Student: The target is a DUF3562 domain-containing protein from Actinoplanes.
Target sequence: MRDPPVTGDAGGMSDDGKAAVSAKEAQALDHVARSVRDRYPGVPTEAIAERVRSAHQRYADARVRDFVPLLVERELMAELRASGRPS
Starting template, an antibody Fv with its heavy chain (HC) and light chain (LC) each numbered sequentially: VH: EVQLVESGGALVQPGRSLRLSCAASGFTSDYDEMHWVRQAPGKGLEWVSGISGTSRLTGYADSVKGRFTISRDNAKNSLYLQVNSLRAEDTALYYCVKKAWGPDPEESTGDIRDYWGQGTLVTVSS VL: DIVMTQFPLSLPVTPGEPASISCRSSQSLLSLLGVNLLDWYLQKPGQSPQLLIYLASNRASGVPDRFSGSGSGTDFTLKISRVEAEDVGVYYCMQLLNWMTFGQGTRLEIK

Here is the predicted structure of the unmutated complex.
């Protein structure tokens, strides 16, 4: 992917909070969760899902939504790489 | 428009501590990461520490772990770096960096840009 | 631990000629979502670094179209189609997969 997918989207909507998450955003987050599970098979599937939900919730009010799944991925991977200290 | 101004750099003896500050003026995005990047005289750029846009996560280069602490005060639009147990190899110009993740909604172009301050100089002399 | 390696480290160029800078990462910088997490910066003499290219191939605000980025995974290239005197400085690639790591820098000079 060469360009950020920001054009034409109504990204950054917070009128209905997380209830307005697009299908595209939801699919991307699901892909992140599956990819992380495959890469960290020693971490329980429920723990990965919870970490994705928590990271995603922290972006609930972001006005520009196109990079939210990438930011969730980055935060989750940074947290897991630092994991001599699980949280 | 957006400006980052670092302060707190000084000439100090090894083992001392300093607190570096970075004041942001102008518009700042709620979700931009903030970082400290340093540059020793005549050398390249070295990432030192970062704090995520949501302030949930902090990271440190191995060379500074346990000695440096990054923090952020969003109400004051300020970034800090507590630098303890300073060593000669910490001598550098310390830049404050605002890393954008997504276009600024206040800019009409939709383009992405970073902001870097002018740097604050820390000199650690034996 | 992601190591970023630039080549060449010194690049003398005749004005008007093209320039090409390579950046290699010790790990793939392709994110789980298929985005290459690699930026390019220019530090002009006496100035703070400025963003040139983000996410491998996108020009940052105000960057002339003579600059272009390409590559994926572990190998990336910055090209300047016609070098101008104002392009002098040190070019850095920087990975964004795990916080930040800069390459060593490529010093571009006018012959």
């Amino acid at each position: 992917m060469r360009d950020p997918p920001v054009t034409g989207d109504a990204g950054g909507m917070s009128d209905d909070g997380k209830a307005a998450v697009s299908a595209k955003e939801a699919q991307a987050l699901d892909h992140v969760a599956r990819s992380v599970r495959d890469r960290y098979p020693g971490v329980p599937t429920e723990a990965i899902a919870e970490r994705v939900r928590s990271a995603h919730q922290r972006y609930a009010d972001a006005r520009v939504r196109d990079f939210v799944p990438l930011l969730v991925e980055r935060e989750l991977m940074a947290e897991l790489r630092a994991s001599g200290r699980p949280s | 428009e957006v400006q980052l101004v670092e302060s707190g750099g000084a000439l100090v003896q090894p083992g001392r501590s300093l607190r570096l500050s970075c004041a942001a003026s102008g518009f700042t995005s709620d979700y931009d990461e903030m970082h400290w990047v340093r540059q020793a005289p005549g050398k390249g750029l070295e990432w030192v520490s970062g704090i995520s846009g949501t302030s949930r996560l902090t990271g440190y280069a191995d060379s500074v772990k346990g000695r440096f602490t990054i923090s952020r005060d969003n109400a004051k639009n300020s970034l800090y770096l507590q630098v303890n147990s300073l060593r000669a190899e910490d001598t550098a110009l310390y830049y404050c960096v605002k890393k954008a993740w997504g276009p600024d909604p206040e800019e009409s172009t939709g383009d992405i840009r970073d902001y870097w301050g002018q740097g604050t100089l820390v000199t650690v002399s034996s | 631990d992601i190591v970023m390696t630039q080549f060449p480290l010194s690049l003398p160029v005749t004005p008007g000629e093209p320039a090409s800078i390579s950046c290699r990462s010790s790990q793939s910088l392709l994110s789980l979502l298929g985005v290459n997490l690699l930026d390019w910066y220019l530090q002009k003499p006496g100035q703070s670094p400025q963003l040139l290219i983000y996410l491998a191939s996108n020009r940052a605000s105000g960057v002339p179209d003579r600059f272009s980025g390409s590559g994926s995974g572990t190998d990336f290239t910055l090209k300047i189609s016609r070098v101008e005197a104002e392009d002098v400085g040190v070019y850095y690639c920087m990975q964004l997969l795990n916080w930040m790591t800069f390459g060593q820098g490529t010093r571009l000079e006018i012959k």

Tutor: The structures and the rankings here are all computed; no experiment has checked any of them.

Student: The first step is HC Trp101→Tyr, in CDR-H3. What does it do?

Tutor: It ranks about level with the template, which stays as it is. HC Trp101 packs against target Leu70, Leu71 and Arg74. HC Tyr101 keeps Leu71, loses the other two and picks up target Phe67, while LC Leu55 lets go of Phe67. One likely reason for the tie is that tyrosine is also a large aromatic, able to cover much of the same greasy patch.

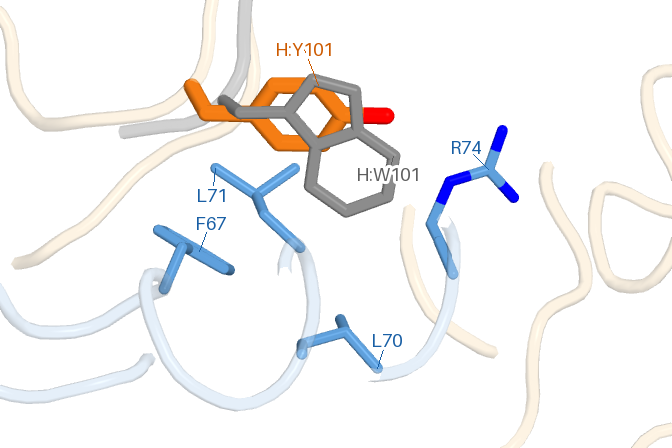
Close-up of HC Trp101→Tyr, with the old side chain gray, the new one orange, and target Phe67, Leu70, Leu71 and Arg74 blue. Dashes in these pictures mark polar contacts in a single prediction; some don't hold up in repeat predictions, and the text doesn't count them.

Student: Next come two replacements together, HC Arg56→Gly/Pro105→Ile. Arg56 is in CDR-H2 and Pro105 in CDR-H3. How does the pair fare?

Tutor: Far lower than the template, which is kept. In the template, HC Arg56 forms a salt bridge with target Glu79, though it also lies against target Arg58, which carries the same charge. HC Pro105 packs on target Arg63 and Val64. With both changed, the model cannot place either new residue with confidence. Glycine has no side chain to pair with Glu79, which may contribute, but this step can't divide the blame between the two.

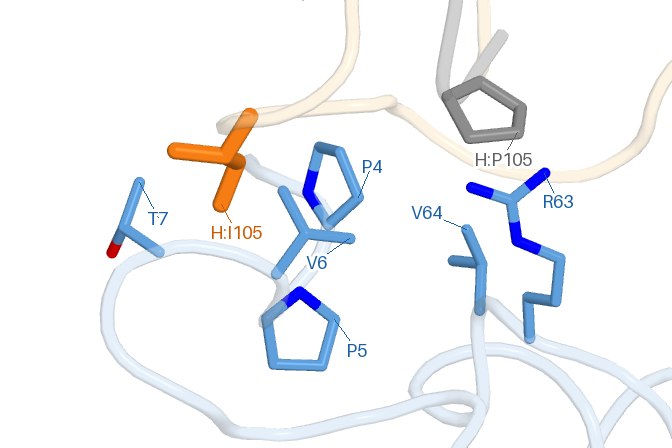
Close-up of HC Pro105→Ile, the variant laid onto the earlier design's pose, with target Pro4, Pro5, Val6, Thr7, Arg63 and Val64.

Student: What about HC Thr54→Ala, also in CDR-H2?

Tutor: This one is predicted to bind much more weakly, so the template doesn't change. HC Thr54 packs on target Arg58 and Tyr59 and hydrogen-bonds to target Glu75. Alanine has no hydroxyl to make that bond, which probably matters here. The binder also shifts: HC Ala54 now touches target Val32 and bonds to Glu73 through its backbone, and HC Arg56 loses its salt bridge with Glu79.

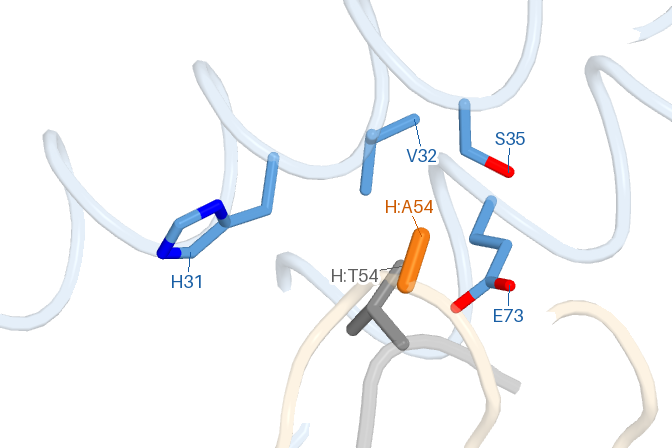
Close-up of HC Thr54→Ala, the old binder laid onto the new pose, with target His31, Val32, Ser35 and Glu73.

Student: And if the same residue is cut back further, HC Thr54→Gly?

Tutor: The ranking again drops far below the template, which carries on unchanged. The model finds no reliable position for HC Gly54, so its new contacts can't be read. What can be said is that glycine offers no side chain for target Arg58 and Tyr59, and no hydroxyl for Glu75. That loss is a plausible cause.

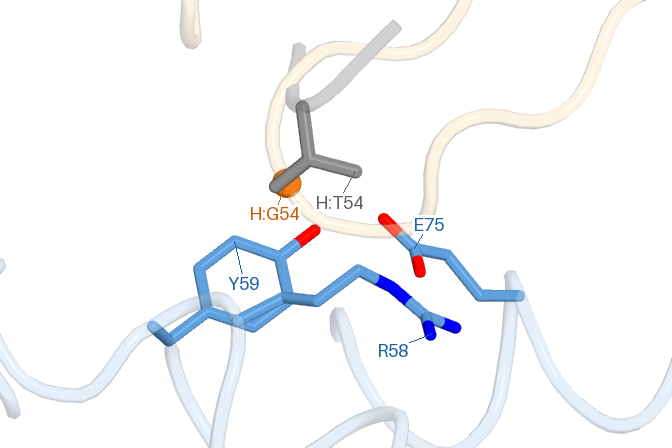
Close-up of HC Thr54→Gly, the variant laid onto the earlier design's pose, with target Arg58, Tyr59 and Glu75.

Student: Now the light chain: LC Leu32→His/Leu55→Val, in CDR-L1 and CDR-L2. What happens?

Tutor: The pair is predicted to bind far more weakly, and the template stands. LC Leu32 packs on target Ser35 and Glu73, and its backbone hydrogen-bonds to target His31 and Glu73. LC Leu55 packs on target Phe67. In the variant the antibody adopts a different pose: LC His32 sits by target Arg58 and Tyr59, and LC Val55 by Ala78. Swapping a greasy leucine for polar histidine may help unsettle the original arrangement, but the two replacements aren't separated.

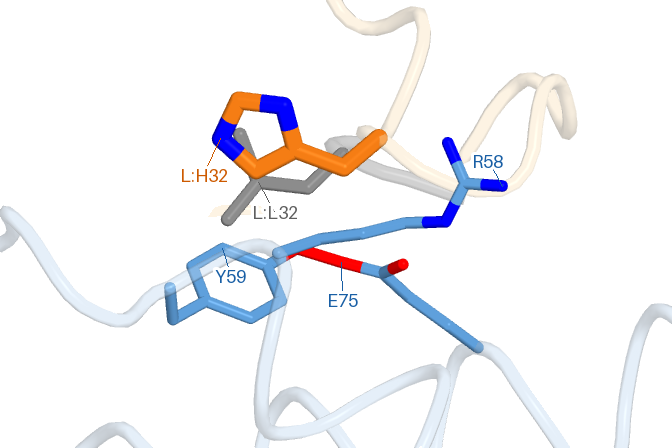
Close-up of LC Leu32→His, the old binder laid onto the new pose, with target Arg58, Tyr59 and Glu75.

Student: The neighbouring CDR-L1 residue is next, LC Leu33→Phe. Does a bigger greasy side chain work?

Tutor: No, it ranks far lower, and the template keeps its leucine. LC Leu33 touches target Ala28, His31, Val32, Pro69 and Leu70, and its backbone bonds to Glu73. For phenylalanine the model gives no dependable placement. Since the replacement is still hydrophobic, size is the likelier problem: the space leucine occupies may not suit a bulky ring.

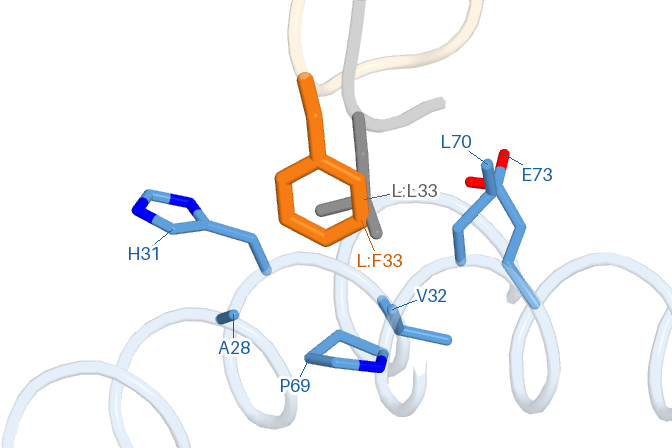
Close-up of LC Leu33→Phe, with target Ala28, His31, Val32, Pro69, Leu70 and Glu73.

Student: The following step is HC Leu57→His/LC Leu97→Ala, one residue in CDR-H2 and one in CDR-L3. Where does it land?

Tutor: Roughly even with the template, which isn't replaced. HC Leu57 packs on target Glu75; HC His57 keeps that contact and adds Ala78 and Glu79. LC residue 97 only grazes target Arg81, as leucine or as alanine. Elsewhere, HC Thr54 gains packing on Glu75, while LC Val35 loses target Leu70. Gains and losses may roughly cancel, though the pair can't show what each replacement does alone.

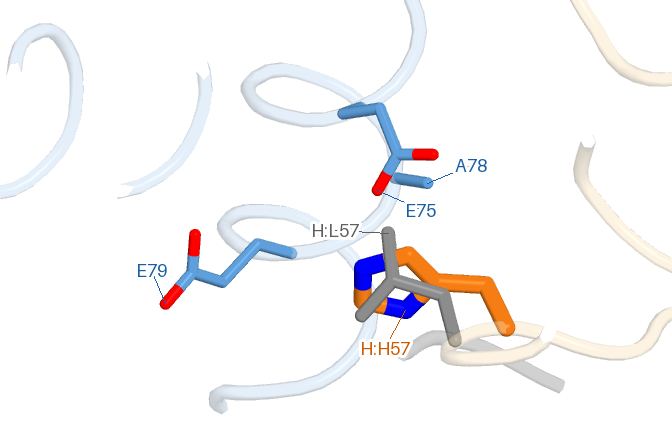
Close-up of HC Leu57→His, with target Glu75, Ala78 and Glu79.

Student: Back to CDR-H3, with HC Pro105→Glu by itself. Could an acid pair with target Arg63?

Tutor: The predictions put it on a par with the template, so nothing is carried forward. HC Pro105 packs on target Arg63 and Val64, but HC Glu105 makes no lasting contact with the target, not even with Arg63 despite the opposite charge. Losing the proline's contacts costs little here, which suggests that they contribute little.

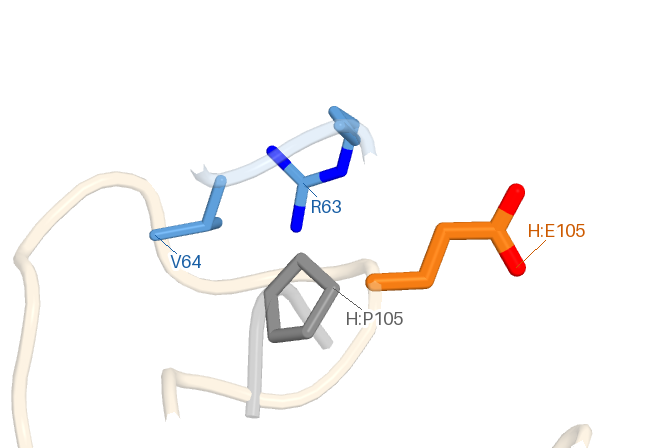
Close-up of HC Pro105→Glu, with target Arg63 and Val64.

Student: LC residue 33 comes up again, this time as LC Leu33→Tyr. How does tyrosine do?

Tutor: Much worse than the template's leucine, which stays. Yet most contacts survive: LC Tyr33 still packs on target Ala28, Val32, Pro69 and Leu70, and its backbone still bonds to Glu73. Only target His31 drops out. The contact list alone therefore doesn't explain so large a fall. As with phenylalanine, a ring too bulky for the site is a reasonable guess.

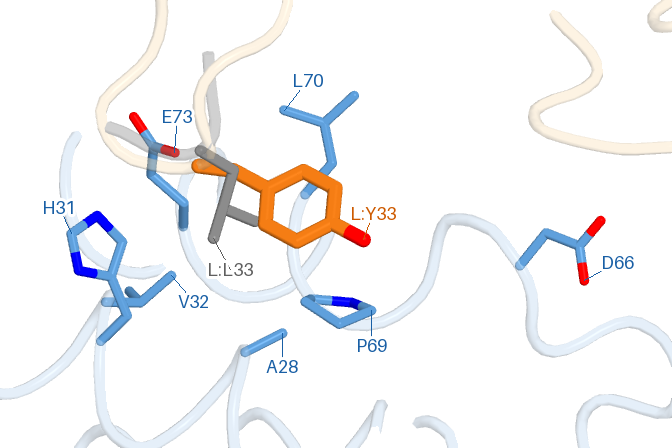
Close-up of LC Leu33→Tyr, with target Ala28, His31, Val32, Asp66, Pro69, Leu70 and Glu73.

Student: Then HC Tyr31→Ile/LC Leu33→Gly, in CDR-H1 and CDR-L1. What does the model say?

Tutor: The double variant ranks lower, and the template is retained. HC Tyr31 packs on target Tyr59, Asp61 and Ala62, whereas HC Ile31 ends up against Ser35 and Arg39 in a different pose. LC Gly33 keeps only a backbone hydrogen bond, now to target Glu75. Glycine can't supply the greasy surface that leucine gives, a likely part of the loss, but the effect of the isoleucine remains unknown.

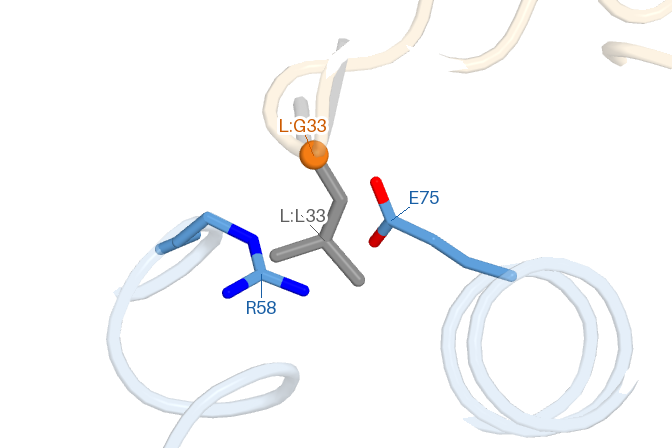
Close-up of LC Leu33→Gly, the old binder laid onto the new pose, with target Arg58 and Glu75.

Student: Another pair follows, HC Glu33→Gly/LC Leu32→Tyr. HC Glu33 is in CDR-H1. What comes of it?

Tutor: A large predicted loss of binding, with the template left in place. HC Glu33 forms a salt bridge with target Arg74, and LC Leu32 packs on target Ser35 and Glu73 while its backbone bonds to His31 and Glu73. Neither new residue gets a trustworthy position. Glycine has no charge to offer Arg74, so a lost salt bridge may well contribute, but LC Tyr32 changes at the same time.

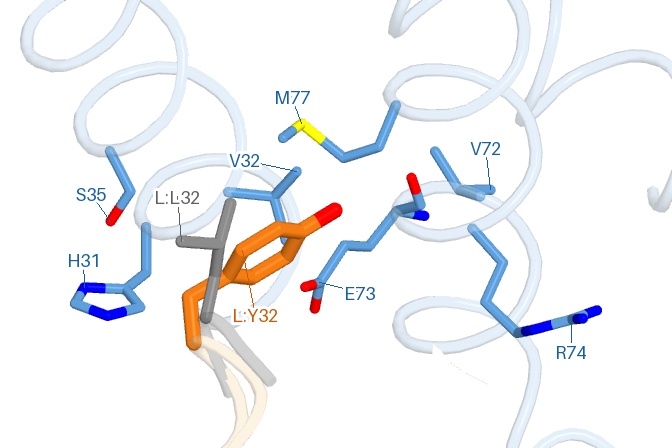
Close-up of LC Leu32→Tyr, the variant laid onto the earlier design's pose, with target His31, Val32, Ser35, Val72, Glu73, Arg74 and Met77.

Student: CDR-H2 again, plus CDR-H3: HC Thr54→Val/Pro103→Leu. Valine is close to threonine in size, so does it pass?

Tutor: It doesn't; the pair ranks lower and the template holds. HC Val54 leaves target Arg58, Tyr59 and Glu75 for Ser35, Val36, Glu73 and Met77, as the whole binder takes up another pose. HC Pro103 makes only a glancing contact with target Val64, and HC Leu103 has no stable one. Valine nearly matches threonine's size but lacks its hydroxyl, so the missing polar group is a possible cause, with HC Leu103 not ruled out.

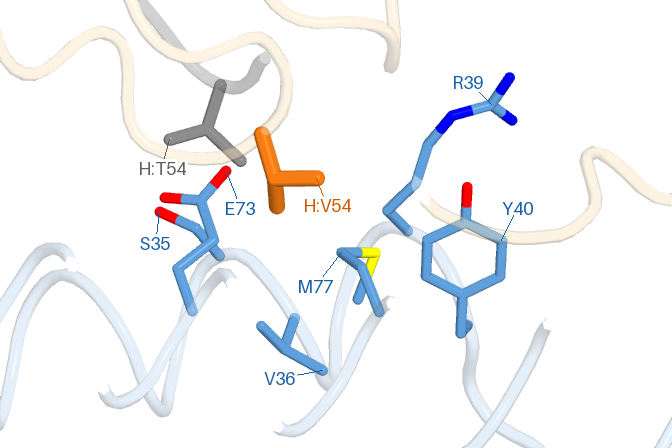
Close-up of HC Thr54→Val, the old binder laid onto the new pose, with target Ser35, Val36, Arg39, Tyr40, Glu73 and Met77.

Student: HC Trp101 returns in HC Trp101→Ile/LC Ser31→His. Can a smaller greasy residue stand in?

Tutor: This step ranks far below the template, which remains. HC Trp101 packs on target Leu70, Leu71 and Arg74, while LC Ser31, in CDR-L1, only brushes Leu70 and Glu73. The model can't settle either replacement. Isoleucine is hydrophobic but has no aromatic ring and covers less surface than tryptophan or tyrosine, which may be why it falls short. LC His31 could share the blame.

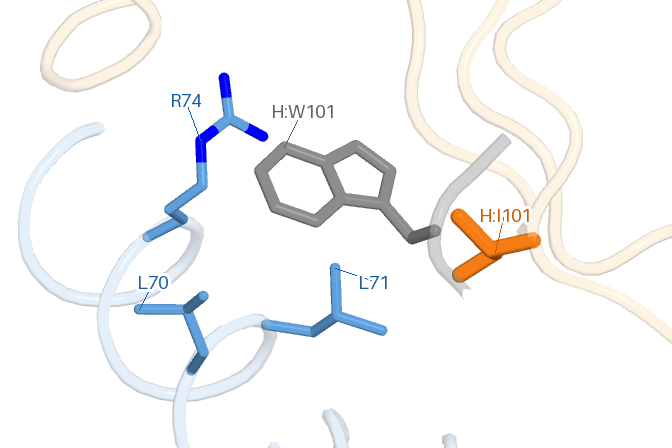
Close-up of HC Trp101→Ile, the variant laid onto the earlier design's pose, with target Leu70, Leu71 and Arg74.

Student: What about a small change in CDR-L2, LC Ser57→Thr?

Tutor: The ranking hardly moves, so the template is unchanged. LC Ser57 has just a marginal contact with target Arg2, and LC Thr57 has no steady one. The two side chains are alike, both small and carrying a hydroxyl, and there is little interaction here to gain or lose.

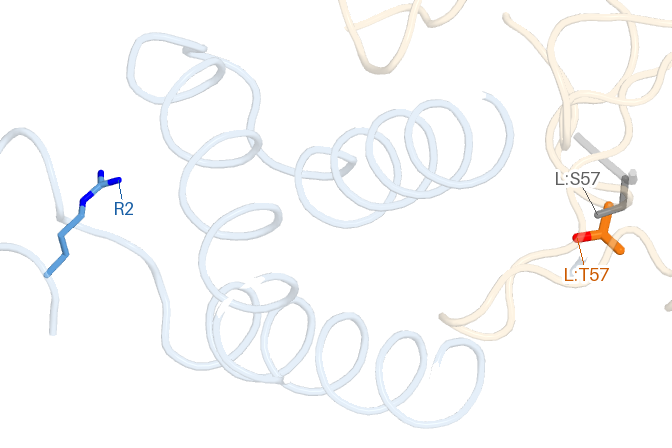
Close-up of LC Ser57→Thr, with target Arg2.

Student: Now HC Tyr31→Phe alone, which only removes a hydroxyl. Does that matter?

Tutor: It is predicted to bind more tightly, and HC Phe31 becomes part of the template. The contacts look the same before and after: target Tyr59, Asp61 and Ala62. They don't account for the gain. Perhaps the ring does the useful work, and the hydroxyl, with no listed hydrogen bond to the target, is better left out.

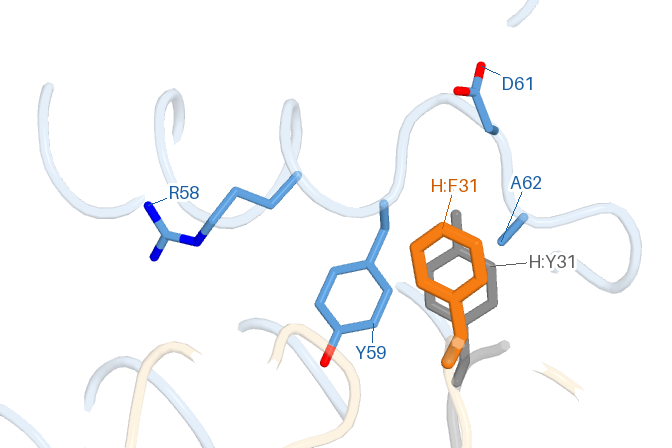
Close-up of HC Tyr31→Phe, with target Arg58, Tyr59, Asp61 and Ala62.

Student: On that updated template, the step is HC Thr54→Ala/Gly110→Pro. Alanine at 54 did badly before; what does it do in this company?

Tutor: This time the variant ranks higher, and both replacements enter the template. HC Ala54 still packs on target Arg58 and Tyr59, without threonine's hydrogen bond to Glu75. HC Gly110, in CDR-H3, has no steady contact, but HC Pro110 packs on target Val64 and Asp66. HC Ile112 gains packing on Phe67 and LC Leu37 on Arg74, while HC Arg56 loses its salt bridge with Glu79 and LC Leu55 its contact with Phe67. Proline's added surface may outweigh the losses, but HC Gly110→Pro is never tried alone, and HC Phe31 is also new since alanine's earlier failure.

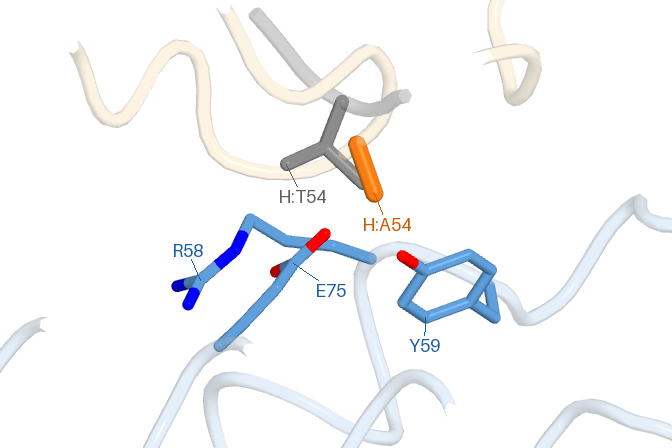
Close-up of HC Thr54→Ala, with target Arg58, Tyr59 and Glu75.

Student: From there, HC Asp30→Arg/Ile112→Val changes CDR-H1 and CDR-H3. How does it compare?

Tutor: It ranks far lower, so the template keeps HC Asp30 and HC Ile112. HC Asp30 has no steady target contact; HC Arg30 just skims target Arg58 and Asp61. HC Ile112 packs on target Phe67, a contact the smaller valine doesn't hold. The pose also shifts, and HC Ala54 loses Arg58. Valine's lesser reach and an arginine placed near target Arg58 are both possible causes, and the step doesn't separate them.

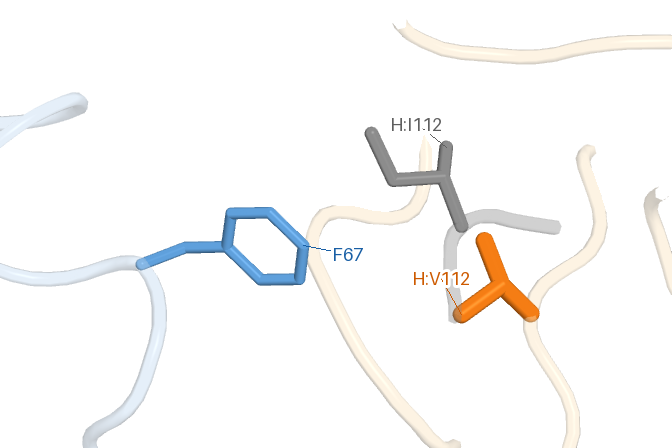
Close-up of HC Ile112→Val, with target Phe67.

Student: So which design is the overall best?

Tutor: The template that has HC Tyr31→Phe, HC Thr54→Ala and HC Gly110→Pro. It ranks far higher than the starting design, and its modelled interface is a confident one.
Final sequence: VH: EVQLVESGGALVQPGRSLRLSCAASGFTSDFDEMHWVRQAPGKGLEWVSGISGASRLTGYADSVKGRFTISRDNAKNSLYLQVNSLRAEDTALYYCVKKAWGPDPEESTPDIRDYWGQGTLVTVSS VL: DIVMTQFPLSLPVTPGEPASISCRSSQSLLSLLGVNLLDWYLQKPGQSPQLLIYLASNRASGVPDRFSGSGSGTDFTLKISRVEAEDVGVYYCMQLLNWMTFGQGTRLEIK

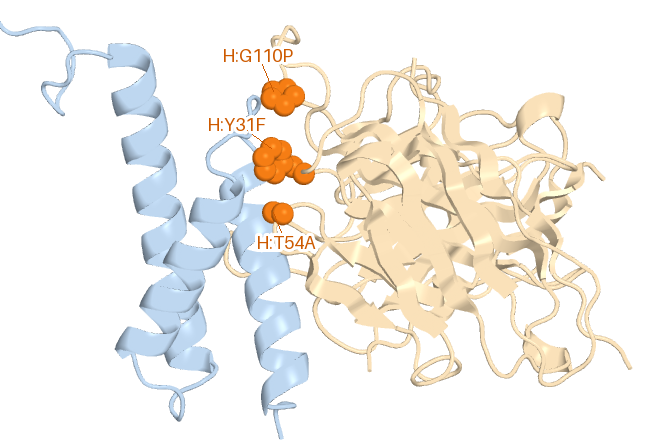
The whole final complex, with the target pale blue, the binder pale orange, and the side chains that differ from the start as orange spheres.

Student: What does this target want from a binder, then?

Tutor: The predictions favor a greasy core with charge matched around it. LC residue 33 should be leucine: phenylalanine and tyrosine both fall far behind, and glycine fails as part of a pair. It faces target Ala28, His31, Val32, Pro69 and Leu70. HC residue 101 should be a large aromatic over target Leu70 and Leu71, since tryptophan and tyrosine rank alike, while isoleucine does badly in a pair. HC residue 31 favors phenylalanine against target Tyr59, Asp61 and Ala62.

Student: And the less certain positions?

Tutor: Keep LC Leu32 and HC Ile112 as hydrophobic contacts, and HC Glu33 as the acid facing target Arg74; changes there rank far lower, but always alongside another replacement. HC residue 54 depends on context: alanine fails in the starting template, yet succeeds together with HC Pro110 once HC Phe31 is present. HC Pro110 itself looks promising through target Val64 and Asp66, though unproven alone. HC Pro105 tolerates glutamate, and LC Ser57 tolerates threonine, so neither seems a strong lever.

Student: What should be avoided?

Tutor: Avoid bulky rings at LC residue 33, and glycine at HC residue 54, which ranks far lower by itself. Be wary of glycine in place of HC Glu33, and of added positive charge near target Arg58. Finally, don't judge by contact lists alone: LC Tyr33 keeps most of leucine's contacts and ranks far lower, while HC Phe31 keeps the same contacts as tyrosine and ranks higher.